# Antibody Fv variants against a response regulatory domain

The target is a response regulatory domain-containing protein from Alphaproteobacteria, possibly one domain of a longer chain. Its modelled binding site spanned two helices and the loop following each, combining hydrophobic side chains with polar and charged ones.

Target sequence: MSAPSRRPLVLLLAGDELTRRISTSCLEAFDYEVVSARTAEEAERLLLSLHATRRVDVVITDADVRDAVDGLSLASVARCLDPTVSVIYTARLPYRIPENKKVSGAPCLRTPYHGHQLVGLIGGLRLPAAGNRAA

Starting design: VH: QVQLQESGPGLVKPSETLSLTCTVSGFLSRYYSYHWVRQAPGKGLEWLGVITYFGYTGYNTPFTSRLTISVDTSKNQFSLKLSSVTAADTAVYYCARALSRVLDHWGQGTLVTVSS VL: EIVLTQSPDFQSVTPKEKVTITCRASQSVSNYLHWYQQKPDQSPKLLIKHASTLQSGIPSRFSGSGSGTDFTLTINSLEAEDAATYYCQQAYYDDLTFGQGTKLEIK

In silico complex, binder last:
């Protein structure tokens, strides 16, 4: 009998309010704890503060958020802090994200998306049975 | 190379508040977190808590009612207050810096004795 | 409420020998386990992070292995300056915890 697992923590960067609210609701329905941000600066502050006291399991980053800090750099910071963190990019045009600016093993999800696609991607990245999907 | 130095009174009376400050060379970094760890004489290491550049804190569960950690980014300092101390709080207190909760730099430590 | 149990608590060892120290977690910590060295009257020093990654500036005779619940620190060809107490530390759960320590002395 294993000890109770804590809920996985998701940091969600989504610039679009409706997308952010719908994605949060869907993730919470599948027993994820969600912390969300509208801007990459806000997401970076949250990431840096949360990782100091707990583990951040998944970072979902909107590659279309661009300001002084952007969604691509957020993914890079997340992997510097935890090389094993799961990362998912979202974008209107995923093919425009330079491959050399993406962290390894991070799928892209085209916006608009259904929340269950996001949940399905997270599940695939975290499944230990017969190894992860990258194996 | 970053250096951390603890300062504060070495002797505290029971029931009073233990207060320490850690001064960090250069600048407090947004990317690192700042921790307090203690070690009772002849005993192991005990993590007390953490603060970030942004003031976000986390406390080890047994200490949540007695412990306050604060940060002053303009002075490159973070501080510890532990209230209602007893002889069991006698220890060497270390401040440390962490990336992703890996404590990669430590202060020299300061002995605080709680004496009745 | 995670407990890290190190073995042995104490070991007296001969220079140039291989030394193995274990750390067992009461629950899985994945690879979020780190090793520290503390020489007498000194502060701890990071040796190994994320179970197996050697910290910059640490001699290559130190190595780490394991994941989940069982972890090992290995000192290949022990040197006199390695006389110290060694601690494992987990960062998987919110409260950071250390093992009770393993003291190495040189014969």
């Amino acid at each position: 009998m294993s000890a109770p697992s804590r809920r996985p923590l998701v940091l969600l960067l989504a610039g679009d309010e409706l997308t952010r609210r719908i994605s949060t609701s869907c993730l919470e329905a599948f027993d994820y704890e969600v912390v969300s941000a509208r801007t990459a600066e806000e997401a970076e502050r949250l990431l840096l503060s949360l990782h100091a006291t707990r583990r951040v399991d998944v970072v979902i980053t909107d590659a279309d958020v661009r300001d002084a800090v952007d969604g691509l750099s957020l993914a890079s910071v997340a992997r510097c802090l935890d090389p094993t963190v799961s990362v998912i990019y979202t974008a209107r045009l995923p093919y425009r994200i330079p491959e050399n600016k993406k962290v390894s093993g991070a799928p892209c999800l085209r916006t608009p998306y259904h929340g269950h696609q996001l949940v399905g991607l997270i599940g695939g990245l975290r499944l230990p049975a017969a190894g992860n999907r990258a194996a | 190379q970053v250096q951390l130095q603890e300062s504060g009174p070495g002797l505290v009376k029971p029931s009073e508040t233990l207060s320490l400050t850690c001064t960090v060379s250069g600048f407090l970094s947004r990317y690192y977190s700042y921790h307090w760890v203690r070690q009772a004489p002849g005993k192991g290491l005990e993590w007390l808590g953490v603060i970030t550049y942004f003031g976000y804190t986390g406390y080890n569960t047994p200490f949540t009612s007695r412990l306050t950690i604060s940060v002053d980014t303009s002075k490159n300092q973070f501080s510890l207050k532990l209230s209602s101390v007893t002889a069991a709080d006698t220890a060497v207190y270390y401040c440390a810096r962490a990336l992703s909760r890996v404590l990669d730099h430590w202060g020299q430590g300061t002995l605080v004795t709680v004496s009745s | 409420e995670i407990v890290l149990t190190q073995s042995p608590d104490f070991q007296s060892v001969t220079p140039k020998e291989k030394v193995t120290i274990t750390c067992r977690a009461s629950q899985s910590v994945s690879n979020y386990l780190h090793w520290y060295q503390q020489k007498p009257d000194q502060s701890p020093k990071l040796l190994i992070k994320h179970a197996s990654t050697l910290q910059s500036g640490i001699p290559s005779r130190f190595s780490g292995s394991g994941s989940g619940t069982d972890f090992t620190l290995t000192i290949n060809s022990l040197e006199a300056e390695d006389a110290a107490t060694y601690y494992c530390q987990q960062a998987y759960y919110d409260d950071l915890t250390f093992g009770q320590g393993t003291k190495l002395e040189i014969k």

All structures and binding effects described here were predicted computationally, and none was measured in a laboratory. Binder residues are marked VH or VL, and unmarked residues belong to the target. Numbering is sequential along each chain and follows no antibody scheme.

## 1. VH V50->H

VH V50->H ranked far lower than the starting design. The valine, in CDR-H2, had rested against T53, whereas the variant could not be placed reliably on the target. A larger, polar ring may have been a poor fit for this space.

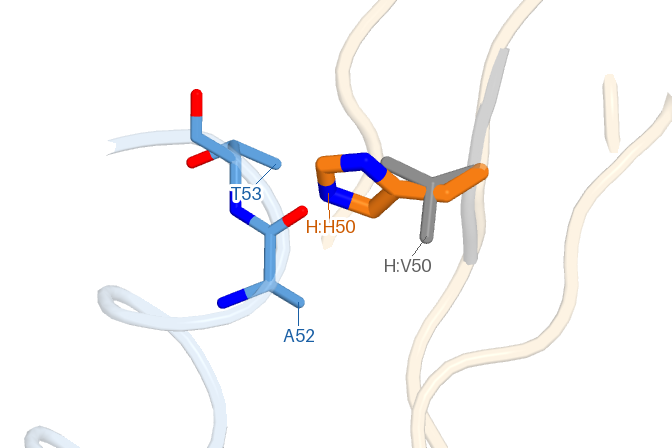
VH V50->H near A52 and T53, overlaid on the earlier design's pose, with the old side chain gray, the new one orange and target residues blue. Each close-up shows one of several predicted models, with close polar atoms joined by dashes; the text follows the consensus of the predictions, so the two can differ.

## 2. VH L99->Y and VH R101->Q

Pairing VH L99->Y with VH R101->Q in CDR-H3 gave a predicted loss. The leucine had contacted L81, while the arginine had lain against H51, A52 and R54 and hydrogen-bonded to the T53 backbone. The new contacts were uncertain, and either substitution could have been responsible.

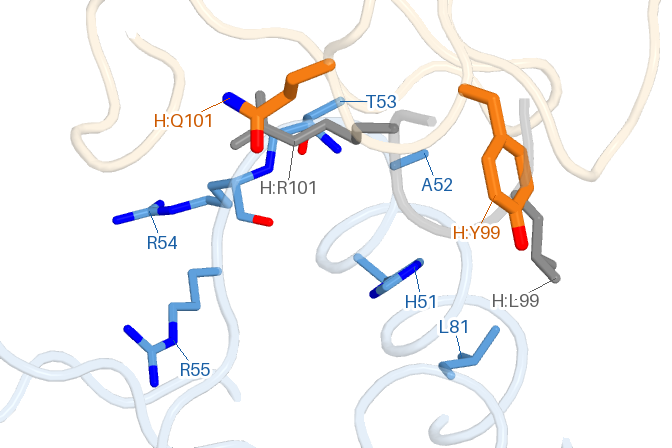
VH L99->Y and VH R101->Q with H51, A52, T53, R54, R55 and L81.

## 3. VH R101->W and VL Y92->D

With VH R101->W and VL Y92->D, the modelled interface deteriorated sharply. The CDR-L3 tyrosine had held R55 through packing and hydrogen bonds, so both substitutions altered residues facing the H51 to R55 stretch. No dependable pose emerged, and their effects could not be separated.

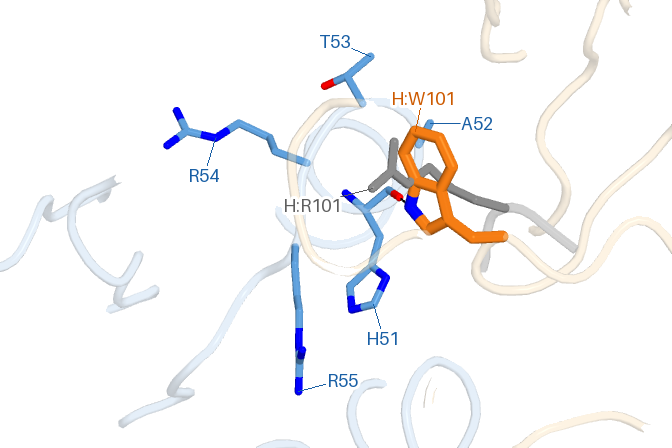
VH R101->W with target residues H51 through R55.

## 4. VH V50->I

VH V50->I scored below the starting design. Isoleucine kept the branched, hydrophobic character of the valine beside T53 and added only a methylene group, yet the binding arrangement became uncertain. Together with the histidine result, this suggested limited room.

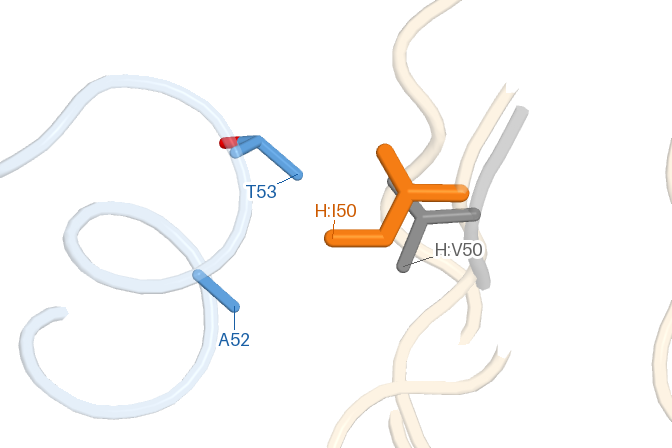
VH V50->I beside A52 and T53.

## 5. VH H35->M and VH R101->Y

A large predicted loss followed VH H35->M and VH R101->Y. The CDR-H1 histidine had only grazed A52, making the more heavily engaged arginine the likelier source of the loss. This pair could not establish that, and its modelled contacts were unreliable.

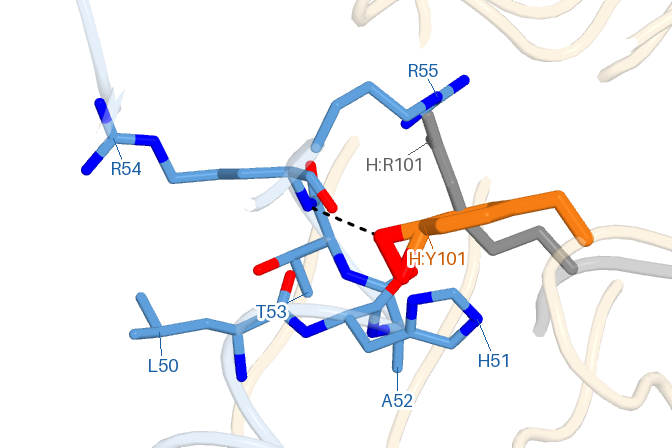
VH R101->Y with target residues L50 through R55.

## 6. VH R101->M

VH R101->M alone made the modelled interaction much weaker, and left the pose unresolved. Methionine is long and flexible like arginine, but its side chain cannot donate a hydrogen bond to the T53 backbone. The arginine's charged, polar tip therefore seemed to matter.

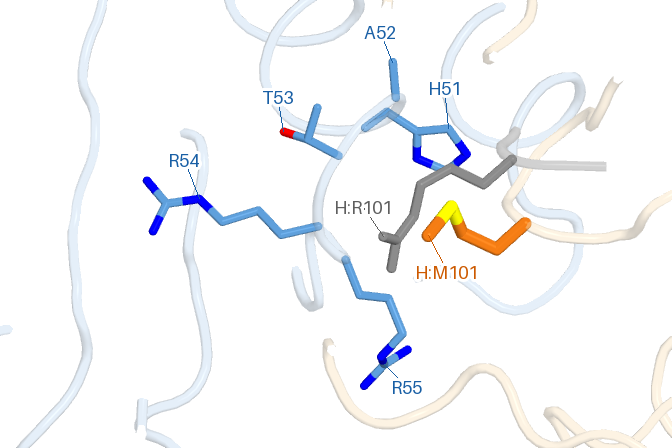
VH R101->M with target residues H51 through R55.

## 7. VL D94->R

The charge reversal VL D94->R ranked lower than the starting design. The CDR-L3 aspartate had sat against R54. Losing an acidic partner for that basic patch was a plausible cause, although the prediction was too uncertain to locate the new arginine.

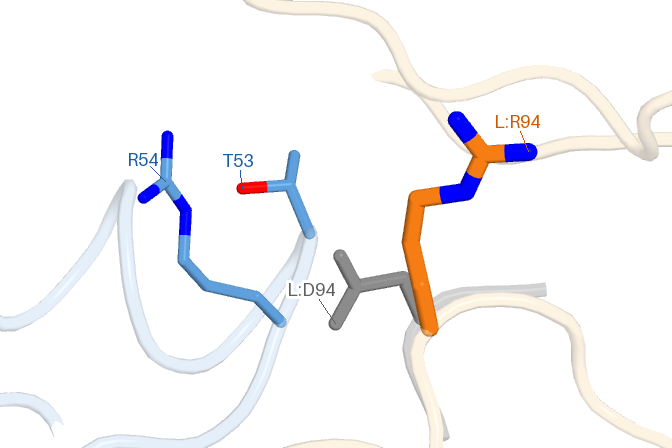
VL D94->R near T53 and R54.

## 8. VH V50->W and VL Y92->D

Together, VH V50->W and VL Y92->D scored far below the starting design. One put a bulky ring where valine had met T53, and the other removed the ring beside R55. Either could have disrupted the fit, and no trustworthy pose was available to distinguish them.

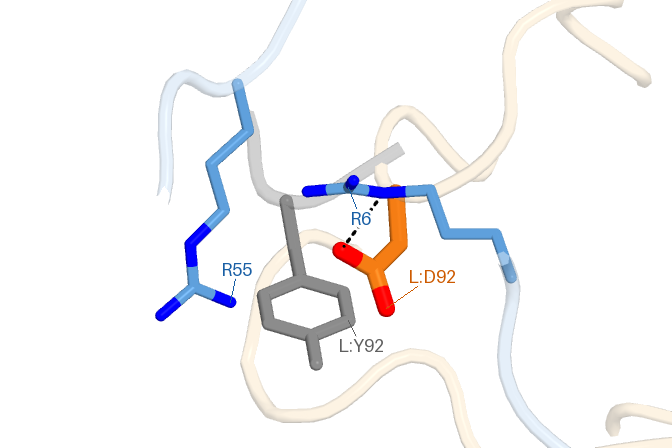
VL Y92->D near R6 and R55.

## 9. VH R101->Y

On its own, VH R101->Y produced a large predicted loss, showing that VH H35->M had not been needed for the decline in variant 5. The complex was again poorly defined. A rigid, neutral ring probably could not reproduce the arginine's fit along H51 to R54. The starting design remained the best design so far.

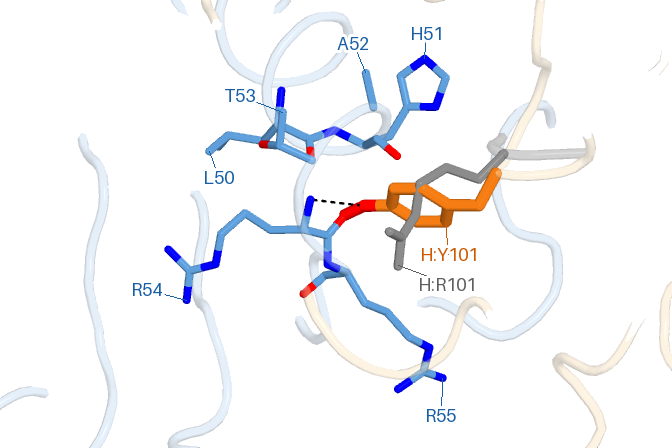
VH R101->Y alongside target residues L50 through R55.

## 10. VH Y31->W and VL N31->S

With VH Y31->W and VL N31->S, the modelled interface improved. In CDR-H1, tyrosine had leaned on L48; tryptophan kept that contact and also reached V77 and L81. In CDR-L1, asparagine and serine each only brushed T84. Elsewhere, VH R101 lost its packing with H51.

The broader ring's coverage of a hydrophobic patch across both helices was a plausible explanation, but neither substitution was tested alone. Both were carried forward.

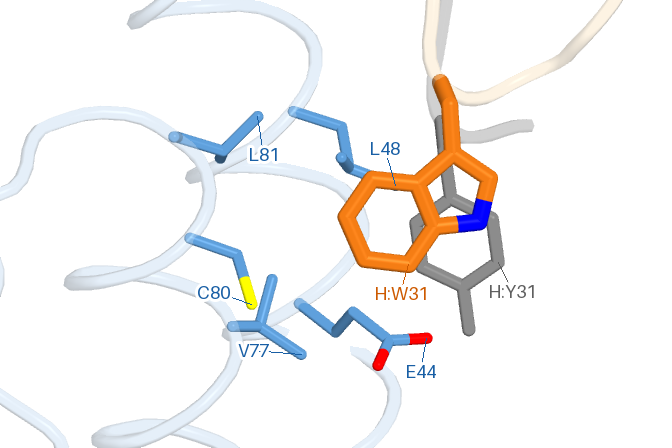
VH Y31->W with E44, L48, V77, C80 and L81.

## 11. VL D94->Y

VL D94->Y ranked far lower than variant 10, the best design so far. There, the aspartate had formed a salt bridge with R6 as well as contacting R54; with tyrosine, no reliable arrangement was found. Both replacements tried here removed the negative charge and added bulk, suggesting that a small acid suited these arginines.

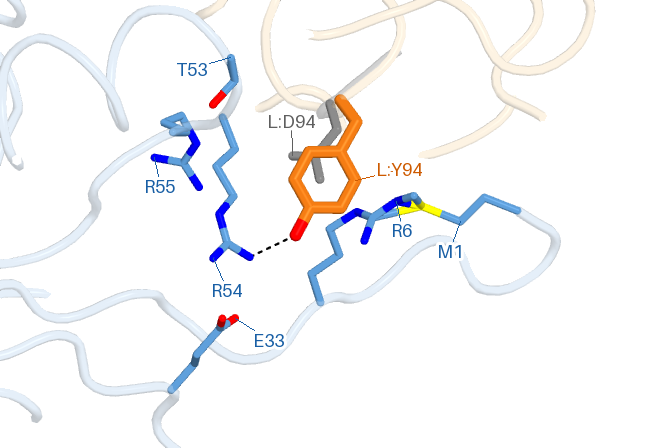
VL D94->Y with M1, R6, E33, T53, R54 and R55.

## 12. VH R30->L and VH T52->Y

The modelled interaction became much weaker with VH R30->L and VH T52->Y. The CDR-H1 arginine had made only glancing contact with L48, as had the CDR-H2 threonine with S49, A52 and T53. Tyrosine may have crowded that helix, but the paired change and an uncertain pose left the cause open.

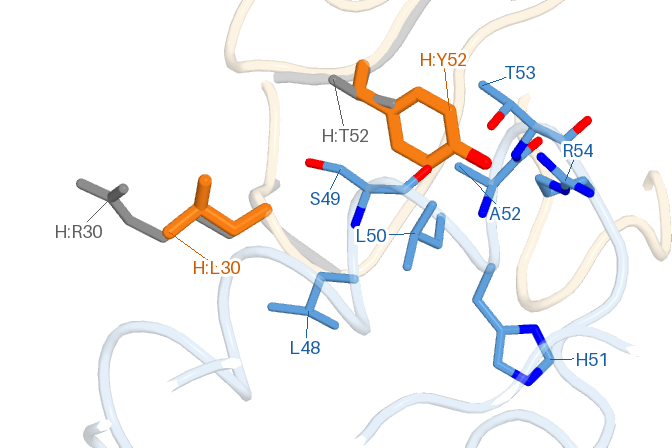
VH R30->L and VH T52->Y, overlaid on the earlier design's pose, with target residues L48 through R54.

## 13. VH Y56->T

VH Y56->T brought a large predicted gain. The CDR-H2 tyrosine had pressed against S49, whereas threonine only skimmed S49 and T53. VH L99 regained packing with L81, and VH V50 lost its close contact with T53.

Removing the bulky ring may have let the binder settle differently against the helices, though the contacts alone did not explain the size of the gain. This became the best design so far.

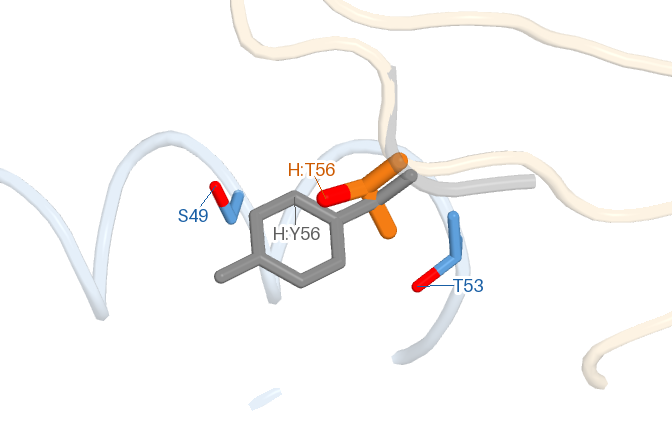
VH Y56->T beside S49 and T53.

## 14. VL H50->E

VL H50->E scored far below variant 13. The CDR-L2 histidine had lain against P83, which glutamate scarcely reached. The contact between VH L99 and L81 disappeared, as did the backbone hydrogen bond from VL Y92 to R55. New packing of VH V50 with T53 and VH F54 with L48, plus a hydrogen bond from VH R101 to the T53 backbone, did not compensate. A ring probably suited the proline better than a negative charge did, particularly with D82 adjacent.

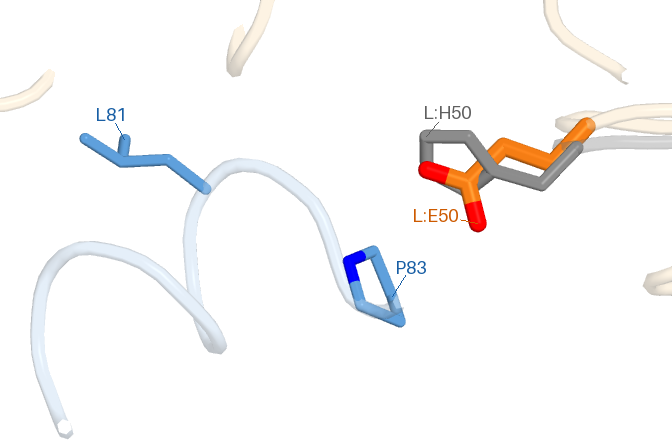
VL H50->E near L81 and P83.

## 15. VH H35->I

VH H35->I left the ranking essentially unchanged. Histidine had made marginal contact with A52, and isoleucine made no consistent target contact, suggesting that this position contributed little directly. The substitution was not kept.

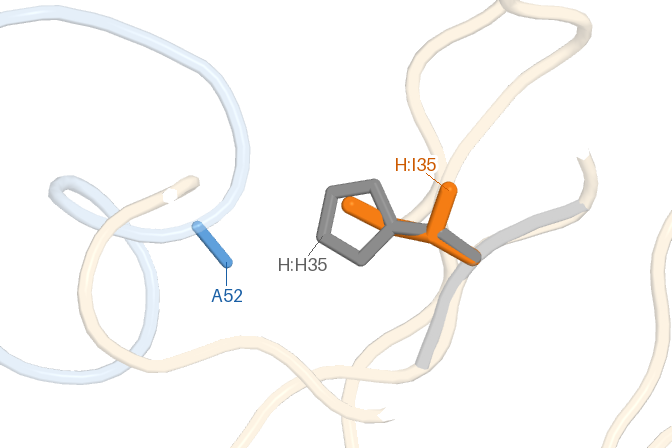
VH H35->I near A52.

## 16. VH S100->G

VH S100->G made the modelled interaction stronger. The CDR-H3 serine had contacted L81 and hydrogen-bonded to its backbone, while glycine only brushed H51 and L81. VH V50 gained packing with A52.

The local contacts did not account for the improvement, although glycine's small size and backbone freedom may have eased the loop's fit. The substitution was carried forward.

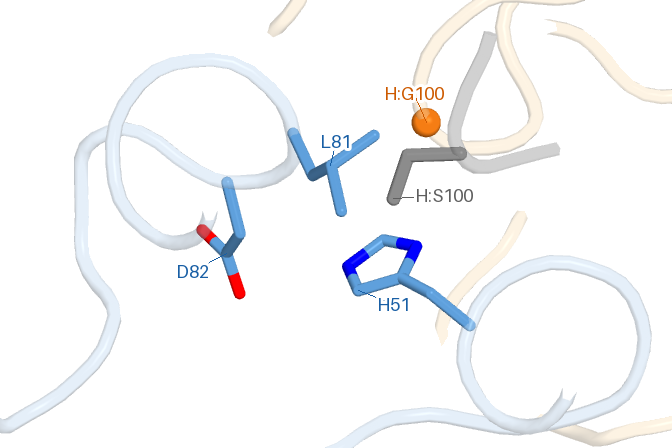
VH S100->G with H51, L81 and D82.

## 17. VH R101->I

After VH R101->I, the modelled interface deteriorated greatly relative to variant 16. Arginine had extended along H51, A52, T53 and R54, but isoleucine reached only H51 and A52. VL Y92 gained contact with R6 and lost its backbone hydrogen bond to R55. Alongside the earlier replacements, this suggested that the position needed both reach and a charged, polar end.

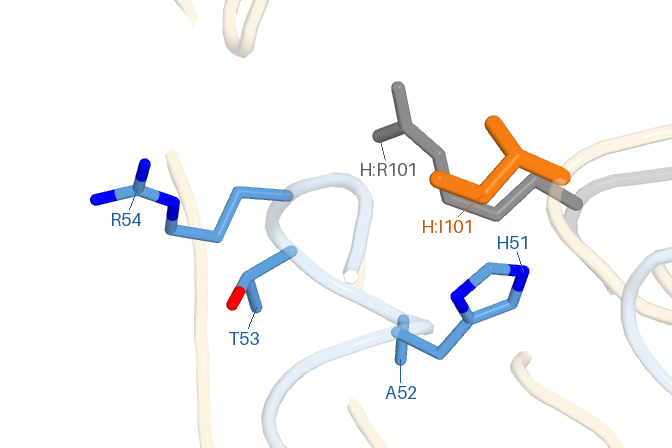
VH R101->I with target residues H51 through R54.

## What the predictions favor for this target

Variant 16 was the best overall, ranking far higher than the start with a confidently predicted interface. It carried VH Y31->W, VH Y56->T, VH S100->G and VL N31->S.

Final design: VH: QVQLQESGPGLVKPSETLSLTCTVSGFLSRWYSYHWVRQAPGKGLEWLGVITYFGTTGYNTPFTSRLTISVDTSKNQFSLKLSSVTAADTAVYYCARALGRVLDHWGQGTLVTVSS VL: EIVLTQSPDFQSVTPKEKVTITCRASQSVSSYLHWYQQKPDQSPKLLIKHASTLQSGIPSRFSGSGSGTDFTLTINSLEAEDAATYYCQQAYYDDLTFGQGTKLEIK

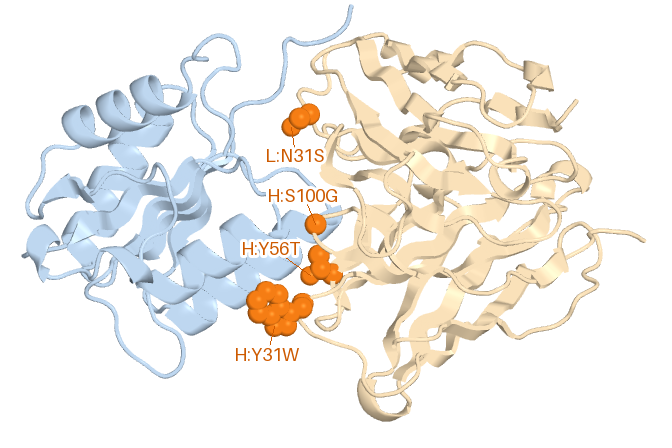
The final complex, with the target pale blue, the binder pale orange and side chains that differ from the start as orange spheres.

Along H51 to R55, the predictions favored arginine at VH 101, a compact valine at VH 50 and an acidic aspartate at VL 94. Beside P83, they preferred the histidine ring at VL 50 to glutamate. Smaller residues did better at VH 56 (threonine) and VH 100 (glycine), despite making less direct contact. Tryptophan at VH 31 appeared to suit the hydrophobic patch around V77, though it was tested only with VL N31->S.

The final interface also included VH L99 against L81 and VL Y92 against R55, neither of which was changed alone. VH S33 met A52, VH F54 covered R45 and L48, and VL Y32 lay against R55 and D82 while hydrogen-bonding to D82 and T84. These residues were never varied, so the case for keeping them rested on modelled contacts.

The predictions argued against replacing VH R101, enlarging VH V50, removing the acid at VL 94 or introducing one at VL 50.